# Side-chain swaps in a minibinder against a pentapeptide repeat protein

The target is a pentapeptide repeat-containing protein from a Flavobacteriaceae bacterium.

Target sequence: MTEDKDFKNIDFTQLKQEGKEYENCSFTNCNFSNAHISNFLFSECIFEQSDLSMAQVTNTSFQDCTFNQCKLVGISWEHCNTFLLSFSFNFCQLNLGSFFELNLKNSHFTQCELHEVDFSQANMAGLYLDNCDLKGAIFERTNLRNTNFKAASNYSIDPESNPLKGAKFSSDGLEGLLEKYQLNISHD

Starting minibinder: MERLLNITFRVRRERDPDDPDRVEIDVIMRAIYQDPDGELFLKRVRFTFEDDDDDADDAILAALEALAAEVAGGPPVVTRVNPDRGVYEATLLN

A model of the two together, with the target as the first chain:
């Protein structure tokens, strides 16, 4: 158990040990890229300007964790331990990741790149996606009830396969519900 | 020139409503590559097959190992990450 520590400019990519626990720690400009952090526990941790791209998160716990200005490309978040899973992403690059089947109601996304992220079967009910770029993001049987897309961009959502009751859109974004029809839309 | 970095699988198993001894198995493979410029990209492959319910666990692992070996160009090890949720991963042996 490591508590109340601030790690700066640390390279974590050589870790082969499982089951490390961090509580109330911060990681600034740290390298977790391709790191083997399976079975790690992060509780109330903050990651700043760090790279976790392609990290192996099998049974990794994230309990009340925040990621600011982080690169998190290609992470399969559904491999995480789901007990008390709660994370917030601000100004993060999350491209190519997956939140398959996760319950995201206690999670937050603000100012994130979410290119080609798989949200299939996730619970995103009531979620805000403010200033998030959803280019290529996949929504299949995703609970989008009351989800707020007003400040999101580049989404493509089939309204016939995703529950959308109460979801919020700006008028500029409504064409994202029509992409399956391959319309020729003029912006005069 | 592309370098394969990661393979994961999602497997869905649905019993045939007309034949309870048969299951349909739907597999999605996600493979992440790095191109020569260092950029990451994703390829998805989806396929289905049927098998006897009694044999399905072994058939699933065999199919995943065969697919991963074809993509990786060598014998990977497929592990059960969360089999109750149909989640598997291939460890590349290079």
């Amino acid at each position: 158990m490591t508590e109340d520590k601030d790690f700066k400019n640390i390279d974590f990519t050589q870790l082969k040990q499982e089951g490390k626990e961090y509580e109330n720690c911060s990681f600034t400009n740290c390298n977790f890229s391709n790191a083997h952090i399976s079975n790690f526990l992060f509780s109330e941790c903050i990651f700043e300007q760090s790279d976790l791209s392609m990290a192996q998160v099998t049974n990794t716990s994230f309990q009340d964790c925040t990621f600011n200005q982080c690169k998190l490309v290609g992470i399969s978040w559904e491999h995480c331990n789901t007990f008390l899973l709660s994370f917030s992403f601000n100004f993060c690059q999350l491209n190519l990741g997956s939140f398959f089947e996760l319950n995201l109601k206690n999670s937050h996304f603000t100012q994130c790149e979410l290119h080609e992220v798989d949200f299939s079967q996730a619970n995103m009910a009531g979620l805000y996606l403010d200033n998030c770029d959803l280019k290529g993001a996949i929504f299949e049987r995703t609970n989008l009830r009351n989800t707020n897309f007003k400040a999101a961009s580049n989404y493509s959502i089939d309204p016939e396969s995703n529950p959308l009751k109460g979801a919020k859109f700006s008028s500029d974004g409504l064409e994202g519900l029509l992409e399956k029809y391959q319309l020729n839309i003029s912006h005069d | 020139m592309e370098r394969l970095l990661n393979i994961t699988f999602r497997v869905r198993r649905e019993r045939d409503p007309d034949d309870p001894d048969r299951v349909e198995i739907d597999v999605i493979m996600r493979a992440i590559y790095q191109d020569p410029d260092g950029e990451l990209f994703l390829k998805r492959v989806r396929f289905t097959f049927e098998d006897d319910d009694d044999d399905a666990d072994d058939a699933i692992l065999a199919a995943l190992e065969a697919l991963a070996a074809e993509v990786a160009g060598g014998p990977p090890v497929v592990t059960r990450v969360n089999p109750d949720r149909g989640v598997y991963e291939a460890t590349l042996l290079n």

Every structure and binding outcome here is a computational prediction, not a measurement.

1. The first swap is V87I, on binder strand 5, where valine rests against target H79. This variant should bind more tightly than the starting design, and it becomes the template, the design on which further swaps are made. Isoleucine keeps H79 and also reaches target E78, so its extra carbon probably fills space that valine leaves open.

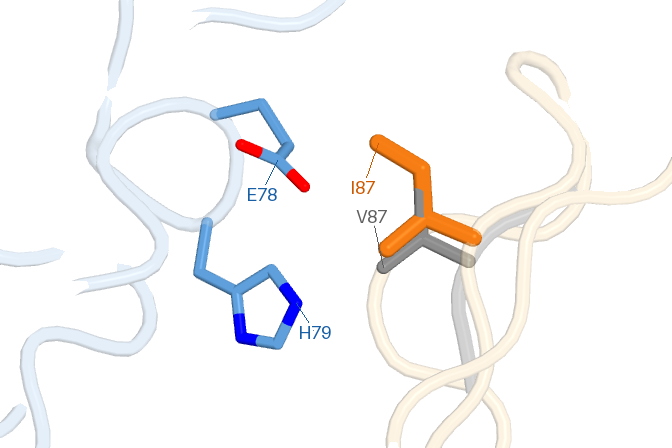
V87I beside target E78 and H79, with the old side chain in gray, the new one in orange and target residues in blue. Dashes in these pictures mark polar contacts in a single prediction; a bond that most other predictions lack is treated as absent in the text.

2. E14D shortens a strand 1 glutamate that has no steady contact with the target. In silico, affinity is on par with the template, which stays as it is. Aspartate finds no lasting partner either, which likely explains the tie.

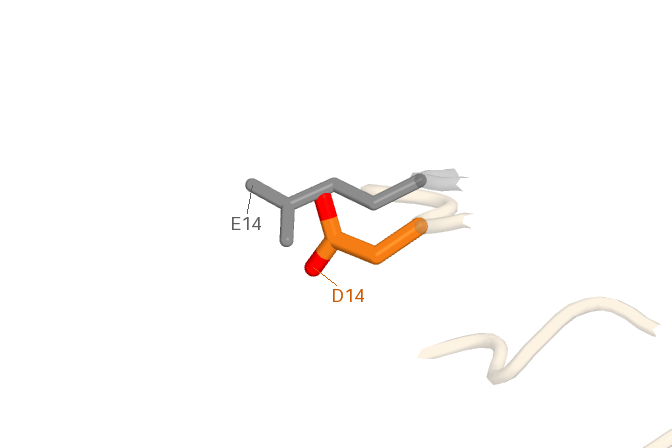
The E14D swap, with no target residue near enough to show.

3. R85I replaces a loop arginine that hydrogen-bonds to the backbone of target E78 and F100 and forms a salt bridge with target E101. The predicted outcome is a decline in binding, so arginine stays. Isoleucine makes no steady contact with the target, and binder R44 and V81 let go of target E140 and H79, respectively. Binder R10 gains target S98 and binder R12 gains target F100 and E101, but these apparently cannot replace the loop's polar bonds.

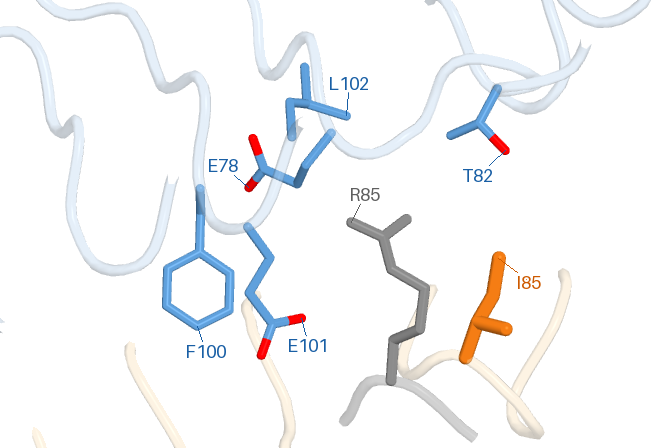
R85I with target E78, F100 and E101.

4. R15P puts proline on strand 1, in place of an arginine with no regular partner on the target. Modelled affinity is neither gained nor lost, and the swap is not kept. Proline does not engage the target either, and this spot seems to tolerate its rigid ring.

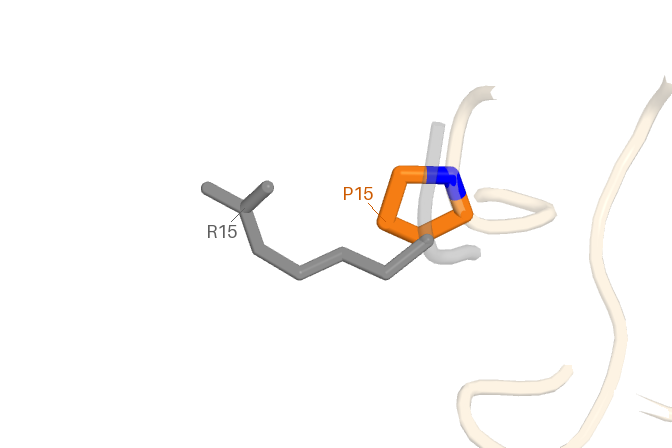
The R15P swap, with no target residue within drawing distance.

5. R30H changes a strand 2 arginine that hydrogen-bonds to the backbone of target L96 and G97 and pairs with the charge of target D118. There is reason to expect binding that is neither stronger nor weaker, so the template keeps R30. Histidine lies against D118 and hydrogen-bonds to it, while binder R10 trades D118 for target E78 and S98. The rearranged polar network seems to be worth about as much as the old one.

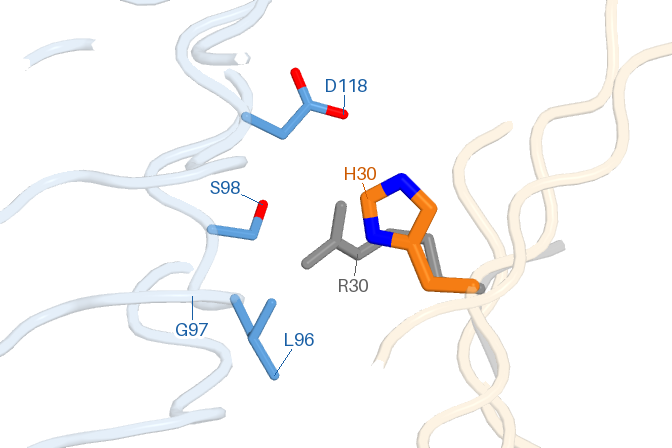
R30H among target L96, G97, S98 and D118.

6. I87D puts an acid where isoleucine leans on target E78 and H79. On this prediction, binding would be weaker, and I87 stays. Aspartate holds H79 but loses E78, although binder R10 picks up target E78 and S98. A short, negative side chain probably suits the neighbourhood of a glutamate less well than a nonpolar one does.

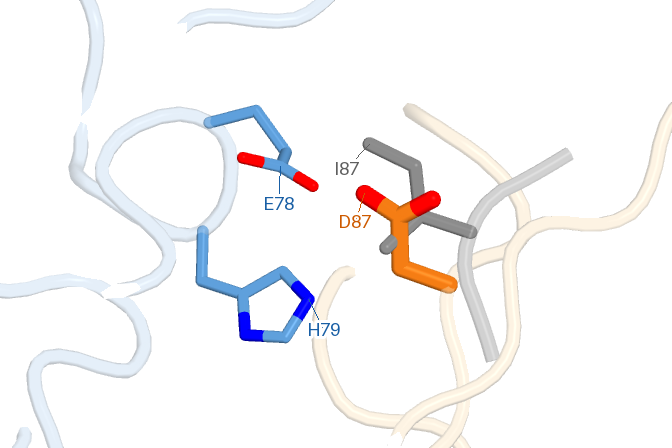
I87D next to target E78 and H79.

7. R10E reverses the charge of a strand 1 arginine that lies against target F100 and forms a salt bridge with target D118. The variant should bind far less tightly than the template and is dropped. The binder can no longer be placed reliably, so there are no new contacts to read. Repulsion from the target's acidic E78 and D118 is a plausible cause.

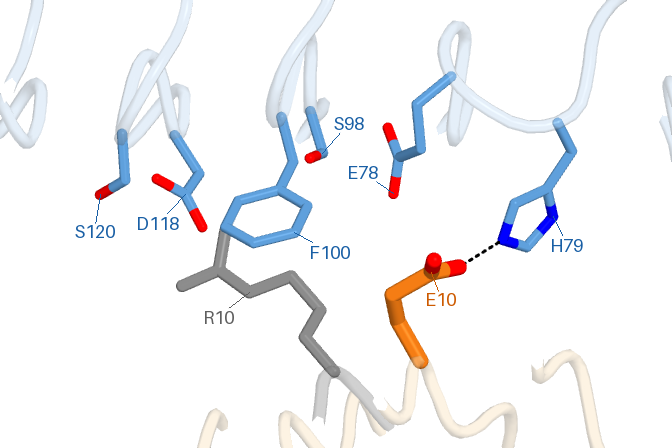
R10E with target E78, F100 and D118.

8. V81N brings a polar amide to strand 4, where valine touches target H79. In silico, affinity declines relative to the template, which keeps valine. Asparagine hydrogen-bonds to H79, and binder E14 gains a salt bridge with target R141. An amide must shed water to make such a bond, so plain nonpolar contact may be the better bargain against this ring.

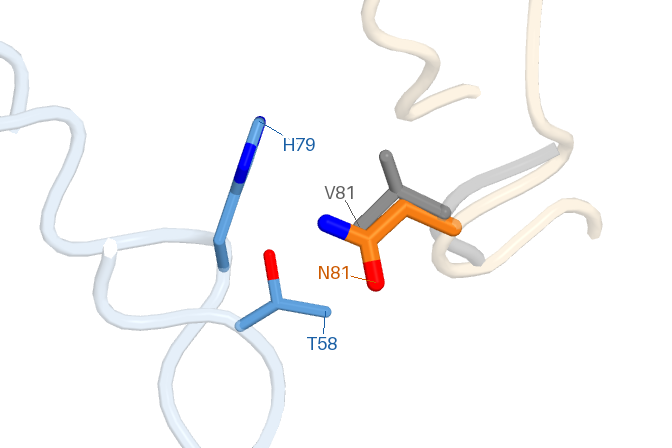
V81N near target T58 and H79.

9. R85P removes the loop arginine's bonds to the backbone of target E78 and F100, along with its salt bridge to target E101. The computed outcome is a steep decline in binding, and the template stands. Proline sits against F100 and E101 without polar bonds, while binder L5 and T8 slip off target M54 and H79, respectively. Like isoleucine, it cannot mimic arginine's bonding, and it may also distort the loop, which would explain the larger loss.

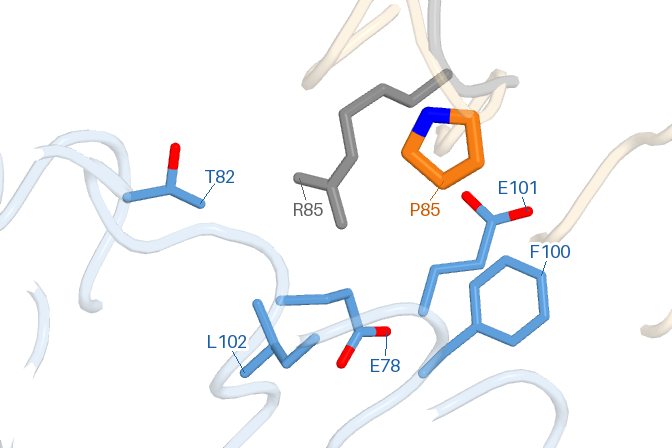
R85P with target E78, F100 and E101.

10. R30K exchanges one positive side chain for another, where arginine holds target D118 and the backbone of target L96 and G97. As a result, much predicted affinity is lost, and R30 remains. Lysine only grazes target S98, and binder R44 loses its salt bridge to target E140. Since histidine is tolerated here, the position seems to depend on a flat, well-placed hydrogen-bonding group more than on charge.

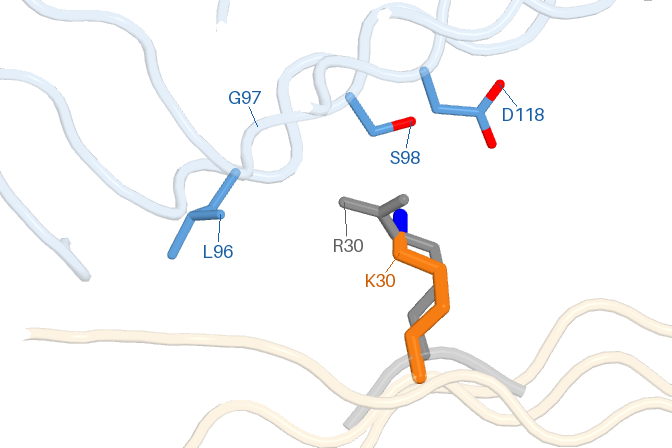
R30K among target L96, G97, S98 and D118.

11. L42K adds a charge to strand 3, where leucine just brushes target L96 and E116. There is reason to expect far weaker binding, so leucine stays. No dependable binding arrangement emerges, and leucine's faint contacts do not explain so large a drop. Perhaps lysine's charge is costly to bury, or leucine supports the binder's own fold.

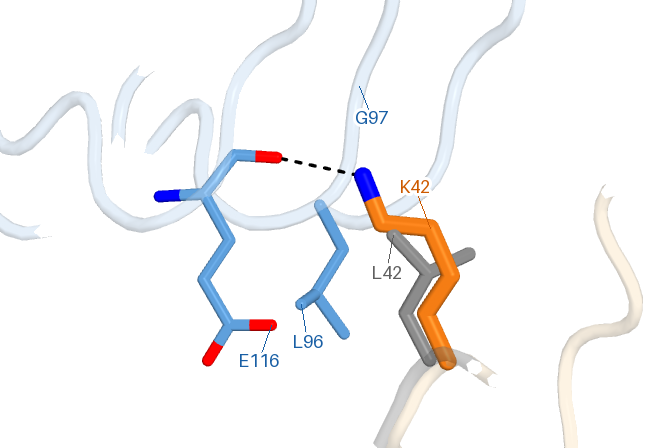
L42K beside target L96, G97 and E116.

12. L40G strips away a strand 3 side chain that nestles against target M54 and V73. On this prediction, binding would be much weaker, and the swap is discarded. The binder's position on the target becomes uncertain. Glycine presumably leaves this hydrophobic patch uncovered, and its flexibility may loosen the strand.

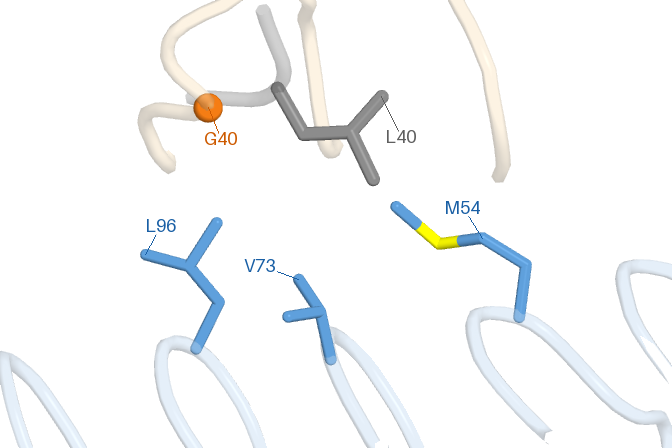
L40G facing target M54, V73 and L96.

13. R10H puts a compact ring in place of the arginine that contacts target F100 and D118. The variant should bind far more tightly, and it becomes the new template, carrying V87I along. Histidine fits against target E78 and F100 and hydrogen-bonds to E78. Elsewhere, binder R12 meets target R141 and binder E89 meets target H79, while binder R85 gives up its bond to the F100 backbone. Position 10 apparently needs no positive charge, and a mostly neutral aromatic ring may suit both the acid and the phenylalanine beside it.

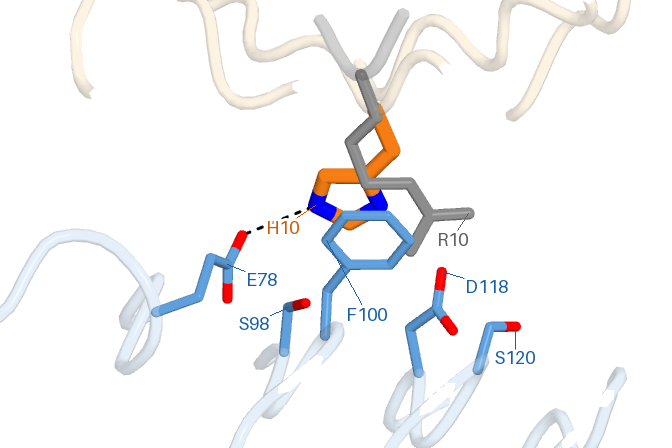
R10H with target E78, F100 and D118.

14. N6K lengthens a strand 1 residue that touches target M54. In silico, affinity matches that of the template, which keeps N6. Lysine retains M54 and adds hydrogen bonds to target S76 and the backbone of target G74, while binder H10 gains one to target D118. The cost of pinning down a flexible, well-hydrated side chain may cancel these gains.

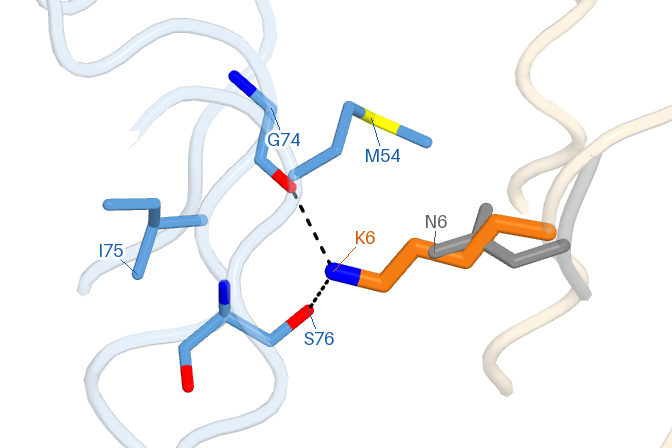
N6K near target M54, G74 and S76.

15. R44Q neutralises a strand 3 arginine that lies along target I138 and forms a salt bridge with target E140. The predicted outcome is a decline in binding, so R44 stays. Glutamine only skims I138, and binder I87 loses target H79. Binder H10 and R30 gain contacts around target D118, but these seem not to make up for arginine's reach and charge.

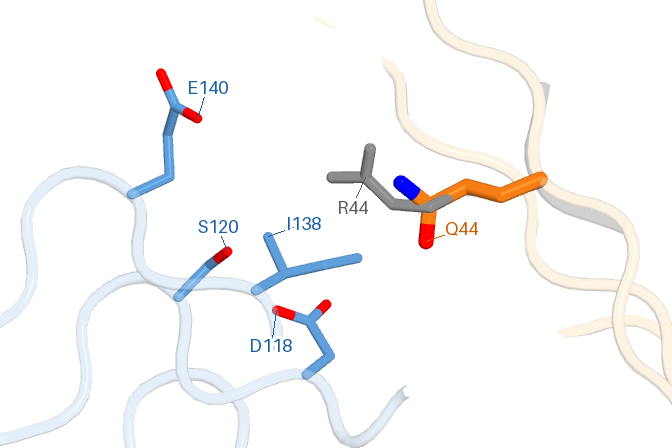
R44Q with target D118, I138 and E140.

16. E14D returns, now alongside H10, and the glutamate again has no steady partner on the target. Computed affinity is neither gained nor lost, leaving the template unchanged. Aspartate also stays unengaged, so the length of this acid appears unimportant in either setting.

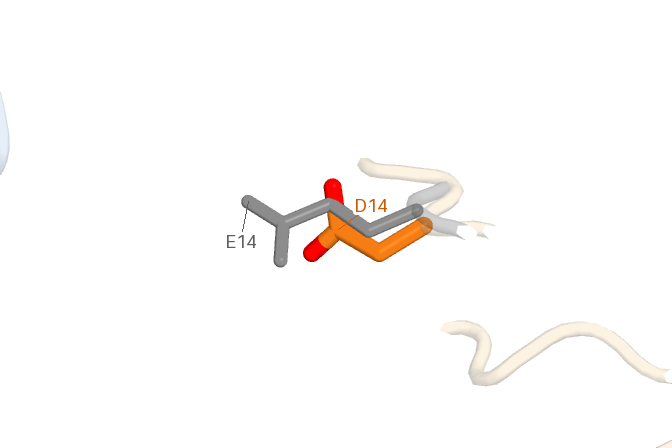
The E14D swap, with no target residue close enough to appear.

The best design overall is R10H+V87I, which is predicted to bind far more tightly than the starting design, with a confidently modelled interface.

Final sequence: MERLLNITFHVRRERDPDDPDRVEIDVIMRAIYQDPDGELFLKRVRFTFEDDDDDADDAILAALEALAAEVAGGPPVVTRVNPDRGIYEATLLN

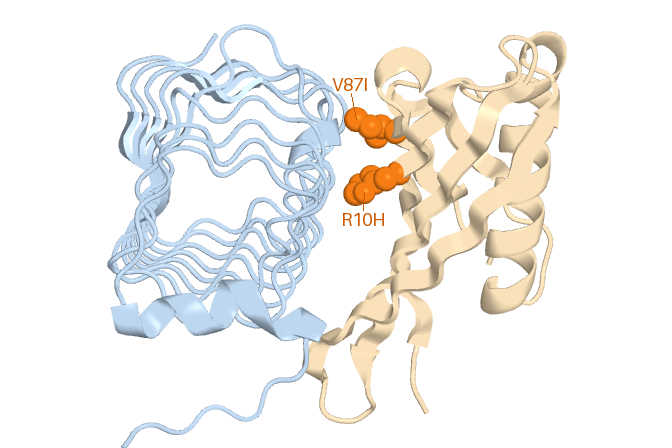
The whole final complex, with the target in pale blue, the binder in pale orange and the R10H+V87I side chains as orange spheres.

The predictions favor a binder that covers two patches of this target with nonpolar side chains. Around target M54 and V73, that means leucine at binder position 40, accompanied by binder L5 and I32, which are untested. Around target H79, it means valine at binder position 81 and isoleucine at 87. Binder L42 is also worth keeping despite its light contact.

The polar positions call for particular shapes. Histidine is the best residue tried at binder position 10, against target E78 and F100. Arginine is favored at 85, for target E101 and the nearby backbone, and at 44, for target I138 and E140. Position 30 accepts arginine or histidine. The swaps tried at 6, 14 and 15 make no clear difference, even where they add hydrogen bonds.

The predictions argue against acids at binder positions 10 and 87, lysine at 30 or 42, glycine at 40, glutamine at 44, asparagine at 81, and isoleucine or proline at 85.